User: The target is a prolyl 4-hydroxylase alpha subunit Fe(2+) 2OG dioxygenase domain-containing protein from a viral metagenome.

Target sequence: MKLHTAMYSFTLNTPYVTEVFRNTHILDPNIMDLICNCEKKDKREHIMYEYKIKDNDDQINFIKDVASGFLEFKNYKHNEKEWYMDIIRYNLDDETEPVDSGLAWHCENDQSDNLELVTVLMYLRIDDTIKDGNLGYIDSHGIKQLINIEPGTIIIMDGRVEHCPQNPIGTGTRDLIAVSFSVY

Starting minibinder: MKKLTKEQKELLEFIAKQAEAYSKLYNIIKDRAKRNGLDGNGSAQYLLSSFEKQIESFDEQAEEVLSQ

Folding the sequences together gives this model.
């Protein structure tokens, strides 16, 4: 294991992006295939979204509870009953053109300077034949920054952070899960 | 006594901070899994094993810094 890879698991010292964890694999990749057998919610050709809140789905509730654990680690007071989850799978097939994520620069907060939401982003499987798809954000000085995304990257993001997922390109499967909680 | 360079001291300090953060998070997740009746669940065991491997890797990294 290389020292430089392990040392990138550190706290960002800004009020906007709280923590980035590396090599943190929350699911066996085969379990993601079972989760993604649910109905598509989005019609975009290369993206599969699943926006289901199922109180009795053991895998979904486990993932939500893991996200709660990350918020507990950062001392965020959050409502464990007011949350939503985006499950996103890119299926890229022989494209030389980046796949449009459909997400422009945005914040999860509703036009407020007050913290209202915190999101836990969990990047799971990313086939090595896929490139780009890193996460752009605006730092506390108003400068665009880029978080390099690898399998097992977990990001705890303050809902006031303006960010934009970059478009991935290549062939294969790219998976992420985002869990957002109301915070107080 | 072997004298550590400034760079070695900084690397060891960073590794220790990472190990502390991962160990704290590991315990939080483990305690939550137990509270929710998931301490025998395959997904919970997979995640906790991932944390254990990462925590063990910090020991290996520290040893590598000291061997230079």
């Amino acid at each position: 294991m290389k020292l430089h890879t392990a040392m990138y698991s550190f706290t960002l010292n800004t009020p906007y992006v709280t923590e980035v964890f590396r090599n943190t694999h929350i699911l066996d990749p085969n379990i993601m295939d079972l989760i993604c057998n649910c109905e598509k919610k989005d019609k975009r050709e290369h993206i599969m979204y699943e926006y289901k809140i199922k109180d009795n789905d053991d895998q979904i509730n486990f993932i939500k509870d893991v996200a709660s654990g990350f918020l507990e680690f950062k001392n965020y007071k959050h409502n464990e009953k007011e949350w939503y989850m985006d499950i996103i799978r890119y299926n890229l097939d022989d494209e030389t053109e980046p796949v449009d994520s459909g997400l422009a620069w945005h914040c999860e907060n509703d036009q407020s300077d007050n913290l209202e939401l915190v999101t836990v982003l969990m990047y799971l499987r990313i086939d090595d034949t896929i490139k780009d798809g890193n996460l752009g954000y605006i730092d506390s000085h108003g400068i665009k920054q880029l978080i390099n995304i690898e399998p097992g990257t977990i990001i705890i993001m303050d809902g006031r952070v303006e960010h934009c997922p970059q478009n991935p390109i290549g062939t294969g499967t790219r998976d992420l899960i985002a869990v957002s909680f109301s915070v107080y | 006594m072997k004298k550590l360079t400034k760079e070695q001291k900084e690397l060891l300090e960073f590794i220790a901070k990472q190990a502390e953060a991962y160990s704290k998070l590991y315990n939080i997740i483990k305690d939550r899994a137990k509270r929710n009746g998931l301490d025998g669940n395959g997904s919970a065991q997979y995640l906790l094993s991932s944390f254990e491997k990462q925590i063990e890797s910090f020991d290996e990294q520290a040893e590598e810094v000291l061997s230079q």

Model: All structures and binding outcomes here are predictions, with no measured affinities behind them.

User: The first design makes Y46M, S57L and F58L in the binder. Of these, only Tyr46 has steady contacts, along target residues His25 to Asp28. What is the expected affinity change?

Model: None to speak of. Met46 keeps the target's Leu27 and Asp28, and both new leucines stay out of contact. Methionine may be large and hydrophobic enough to replace the ring.

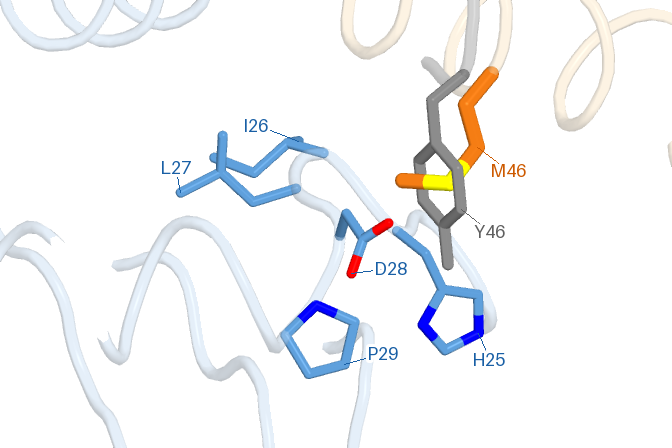
Y46M beside target residues His25 to Pro29, with the old side chain gray, the new one orange and the target blue. These views use one predicted model apiece and draw its polar contacts as dashes; some don't hold up in repeat predictions, and the text doesn't count them.

User: What do F14W, Q18N and L25S do to predicted binding? Phe14 grazes the target's Tyr8 and Ser9, Gln18 hydrogen-bonds to its Ser9 backbone, and Leu25 sits against its Phe21, Phe70 and Phe73.

Model: They weaken it greatly, leaving no reliable pose. Small, polar serine probably cannot cover that aromatic cluster, though the other mutations may contribute.

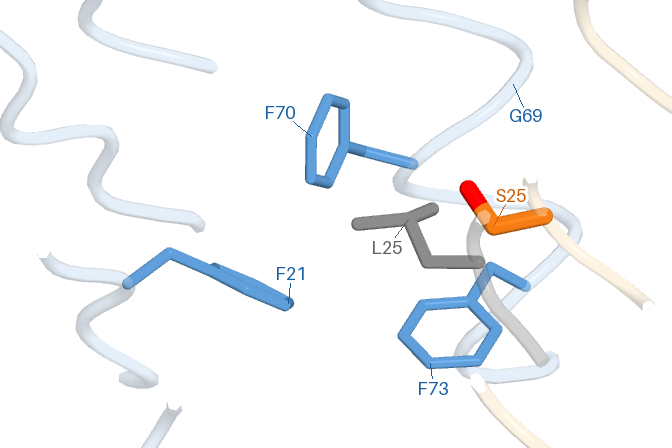
L25S with the target's Phe21, Phe70 and Phe73.

User: My colleague expects F14M, I15V, L25N and L38W to bind more poorly than the best design so far. Leu38 rests on the target's Phe62, while Ile15 has no steady partner. Do the predictions agree?

Model: Yes, by a wide margin, and the binder's placement becomes uncertain. Asparagine is near leucine in size, so its polarity at position 25 is one suspect.

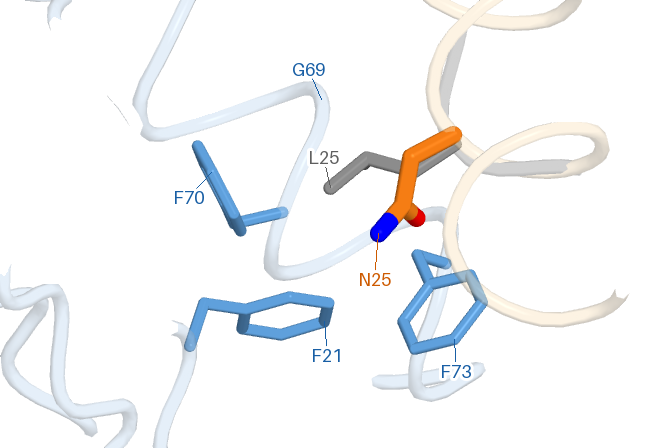
L25N overlaid on the earlier pose, near the target's Phe21, Phe70 and Phe73.

User: Is Y22A, I29A, A44V and L47Q a predicted upgrade or downgrade? On the target, Tyr22 touches Phe21 and the Arg22 backbone, Ile29 touches Val66 and Gly69, Ala44 meets Phe62, and Leu47 meets Ile26 and Val66.

Model: Neither; a sideways move. The binder shifts, with Ala22 reaching the target's Met7, Val44 keeping Phe62, and Gln47 hydrogen-bonding to Asn30 and the Asp28 backbone. These bonds may offset Ala29's looser packing and a lost salt bridge from binder Arg32 to target Asp65.

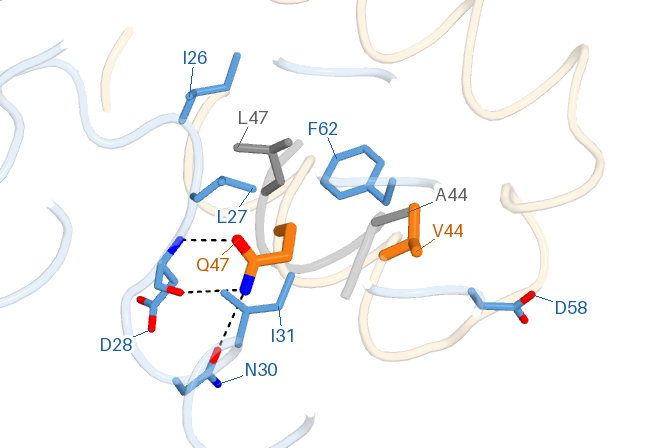
L47Q and A44V, with the old binder overlaid on the new pose, near the target's Asp28, Asn30 and Phe62.

User: Tell me whether L25H, R35Y, A44M and Q54H affect modelled binding. Besides the Leu25 and Ala44 contacts, Arg35 brushes the target's Glu72, and Gln54 its Ala6, Arg22 and Asn23.

Model: They seem to: binding weakens sharply, with no dependable pose. A polar ring at position 25 may be responsible, or Met44 may crowd the target's Phe62.

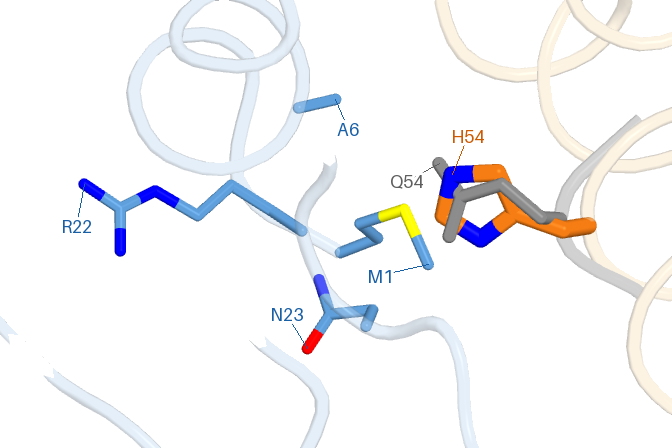
Q54H overlaid on the earlier pose, near the target's Ala6, Arg22 and Asn23.

User: True or false: R32M, Q61I and V65A would boost predicted affinity. Arg32 forms salt bridges with the target's Asp65, Glu72 and Glu80. Gln61 lies on its Leu3 and Ala6, and Val65 skims Leu3.

Model: False; it goes down. Met32 lies against the target's Asp65 and Val66, Ile61 only grazes Ala6, and Ala65 loses contact. Removing the positive charge from an acidic patch is the likeliest cost.

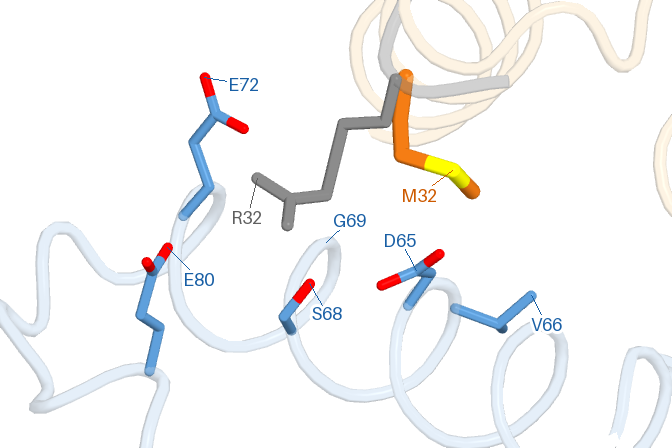
R32M with the target's Asp65, Glu72 and Glu80.

User: What affinity change is expected from K24R, L25F, I28M and E64P? Lys24 leans on the target's Phe73, Ile28 covers its Gly69, Glu72 and Phe73, and Glu64 brushes its Met1 and Leu3.

Model: A large decrease, with no trustworthy pose. Phenylalanine may be too bulky at position 25, and proline could also disrupt the binder's second helix.

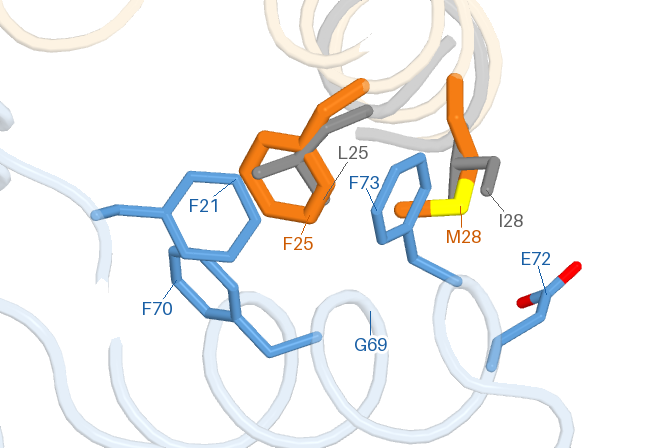
L25F and I28M near the target's Gly69, Phe70 and Phe73.

User: What do R32E, S43R and S57F do to computed binding? Arg32 holds those salt bridges, Ser43 touches the target's Phe62, and Ser57 has no steady partner.

Model: They weaken it severely, and no convincing complex emerges. The acidic patch would plausibly repel Glu32, though Arg43 might also be a poor fit.

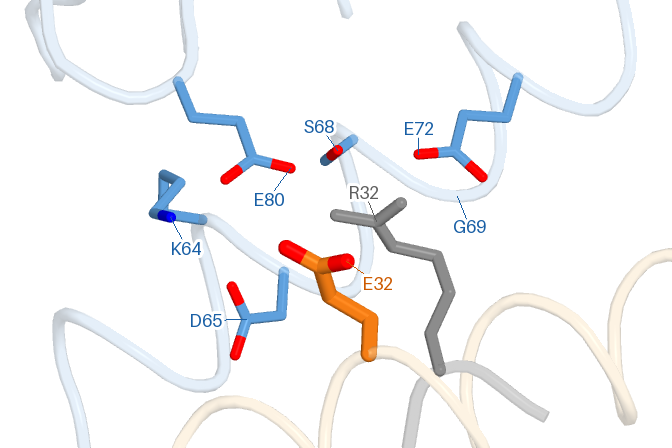
R32E facing the target's Asp65, Glu72 and Glu80.

User: My colleague thinks L11E, Q18F and L25F will bind more poorly. Leu11 lacks steady contacts, Gln18 bonds to the target's Ser9, and Leu25 faces its phenylalanines. Is that the prediction?

Model: Yes, far more poorly, with the pose unresolved. L25F now accompanies a steep drop without the proline, suggesting that hydrophobicity alone is not enough there.

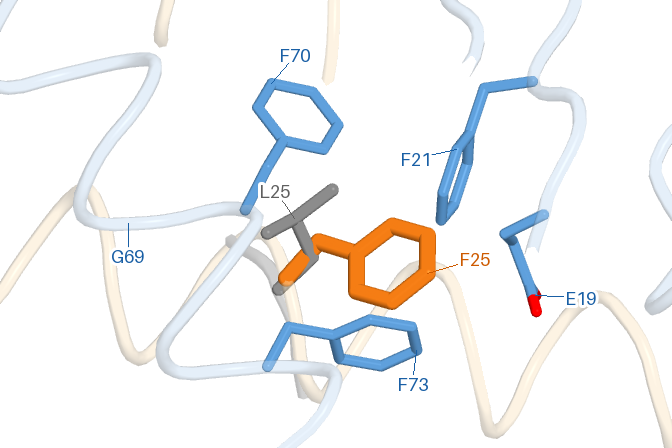
L25F overlaid on the earlier pose, near the target's Phe21, Phe70 and Phe73.

User: Is A33E, L38Y and E64R an expected upgrade or downgrade? Ala33 has no steady contact, Leu38 touches the target's Phe62, and Glu64 grazes its Met1 and Leu3.

Model: A downgrade. Tyr38 hydrogen-bonds to the target's Asp65 and Asn61 backbone, Arg64 meets Met1, and Glu33 remains unpaired. But the binder shifts and its Arg32 loses Asp65, which may outweigh the gains.

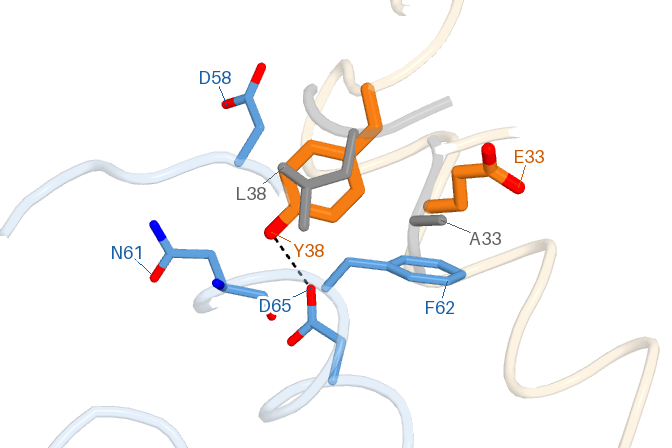
L38Y and A33E, with the old binder overlaid on the new pose, near the target's Asn61, Phe62 and Asp65.

User: Tell me whether L25V, N41L and F51M affect predicted binding. Leu25 meets the aromatic cluster, Asn41 in the binder's loop has no steady partner, and Phe51 touches the target's Thr24.

Model: They seem to: binding improves greatly, making this the best design so far. Val25 keeps the target's Phe70 and Phe73, Leu41 reaches Asp58 and Phe62, and Met51 settles on Ile26. Added hydrophobic coverage probably helps, though no mutation is tested alone.

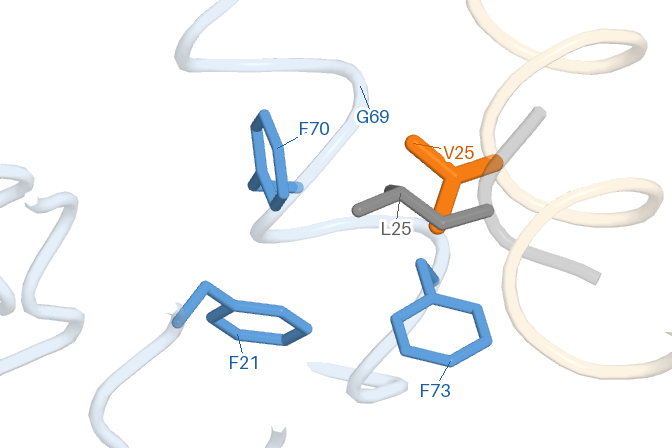
L25V with the target's Phe21, Phe70 and Phe73.

User: True or false: adding L11E, Y22E and N36R to that design would raise predicted affinity. Leu11 now touches the target's Met1, Tyr22 its Met7, and Asn36 hydrogen-bonds to its Asp65.

Model: False; it falls. Glu11 loses the target's Met1, and Glu22 moves to Phe21. Arg36 forms a salt bridge with Asp65 but sits near the target's Lys64, so repulsion and lost packing may both count.

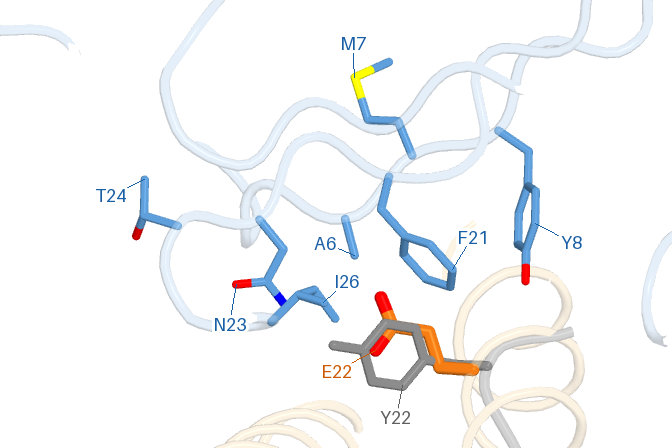
Y22E near the target's Met7 and Phe21.

User: What is the expected change with A21V, R32M and L38Q? Ala21 touches the target's Phe73, Arg32 bridges its acidic patch, and Leu38 covers its Asp58, Asn61 and Phe62.

Model: A large decrease, leaving no credible pose. Giving up both the salt bridges and a hydrophobic contact with the target's Phe62 could explain it.

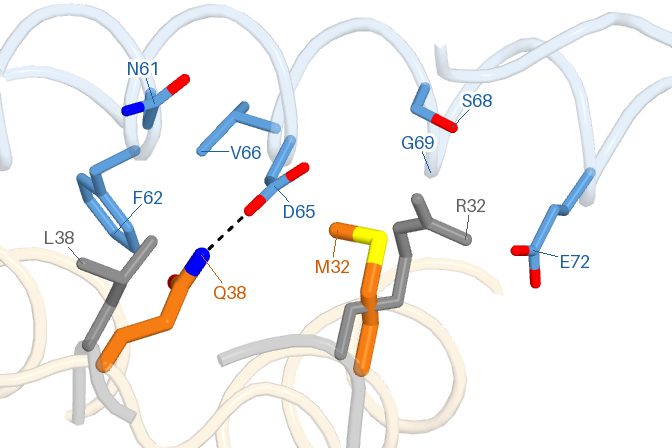
R32M and L38Q near the target's Phe62, Asp65 and Glu72.

User: What do K24E, D31R, K34E and Y46S do to modelled binding? Lys24 touches the target's Phe73 and Tyr46 its Ile26 to Asp28, while Asp31 and Lys34 make no steady contact.

Model: They weaken it. Glu24 keeps the target's Phe73, Arg31 pairs with Glu72, and Glu34 stays free. However, binder Arg32 loses its bridge to target Asp65, and Ser46 loses contact, probably being too short where methionine sufficed.

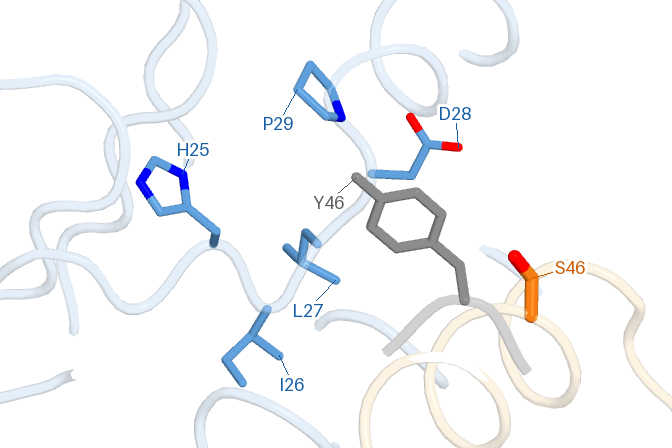
Y46S beside target residues His25 to Pro29.

User: My colleague expects Y22E, K24E, V25L and I29L to bind more poorly than the best design so far. On the target, Tyr22 touches Met7, Lys24 touches Phe73, Val25 meets Phe70 and Phe73, and Ile29 meets Val66. Your opinion?

Model: No, it is predicted to bind more strongly and becomes the best design so far. Both glutamates keep those partners, Leu25 adds the target's Met7, and Leu29 adds Gly69. Binder Arg32 also regains a hydrogen bond to the target's Asp65 backbone. Fuller packing may be the reason. Both glutamates appeared in weaker designs too, so their own effect is unclear.

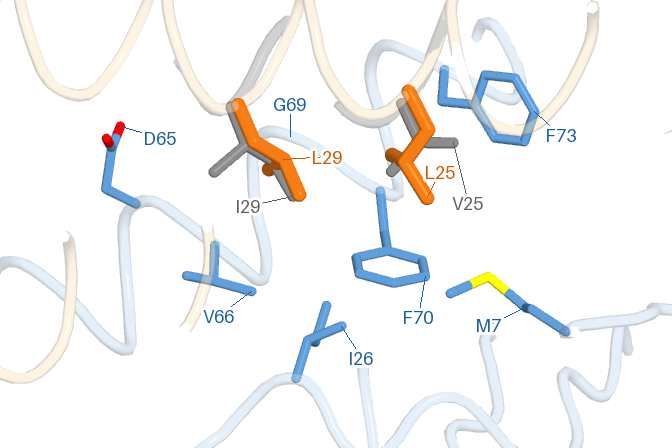
V25L and I29L near the target's Met7, Val66, Phe70 and Phe73.

User: Which design is best overall, and what does this target want?

Model: That last one, predicted to bind far better than the start. It carries Y22E, K24E, I29L, N41L and F51M, with leucine restored at position 25.

Final sequence: MKKLTKEQKELLEFIAKQAEAESELYNILKDRAKRNGLDGLGSAQYLLSSMEKQIESFDEQAEEVLSQ

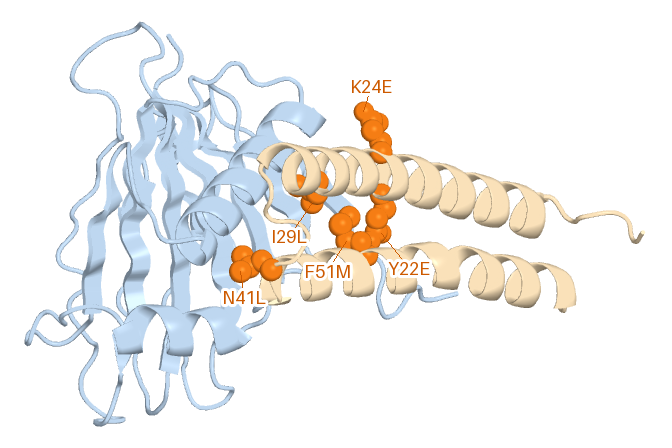
The final complex, target pale blue and binder pale orange, with side chains that differ from the start as orange spheres.

The predictions favor leucine or valine at binder position 25, against the target's Phe70 and Phe73, flanked by aliphatic side chains at 28 and 29. They favor arginine at 32, facing the target's Asp65, Glu72 and Glu80. Leucines at 38 and 41 suit the target's Phe62, methionine at 51 suits its Ile26, and tyrosine or methionine at 46 covers its Leu27 and Asp28. Positions 22 and 24 appear more tolerant.

Because mutations came in groups, the cautions are inferences: avoid polar or aromatic residues at 25, loss of positive charge at 32, replacement of Leu38, and a very small side chain at 46. New polar contacts elsewhere do not seem to repay disturbing these anchors.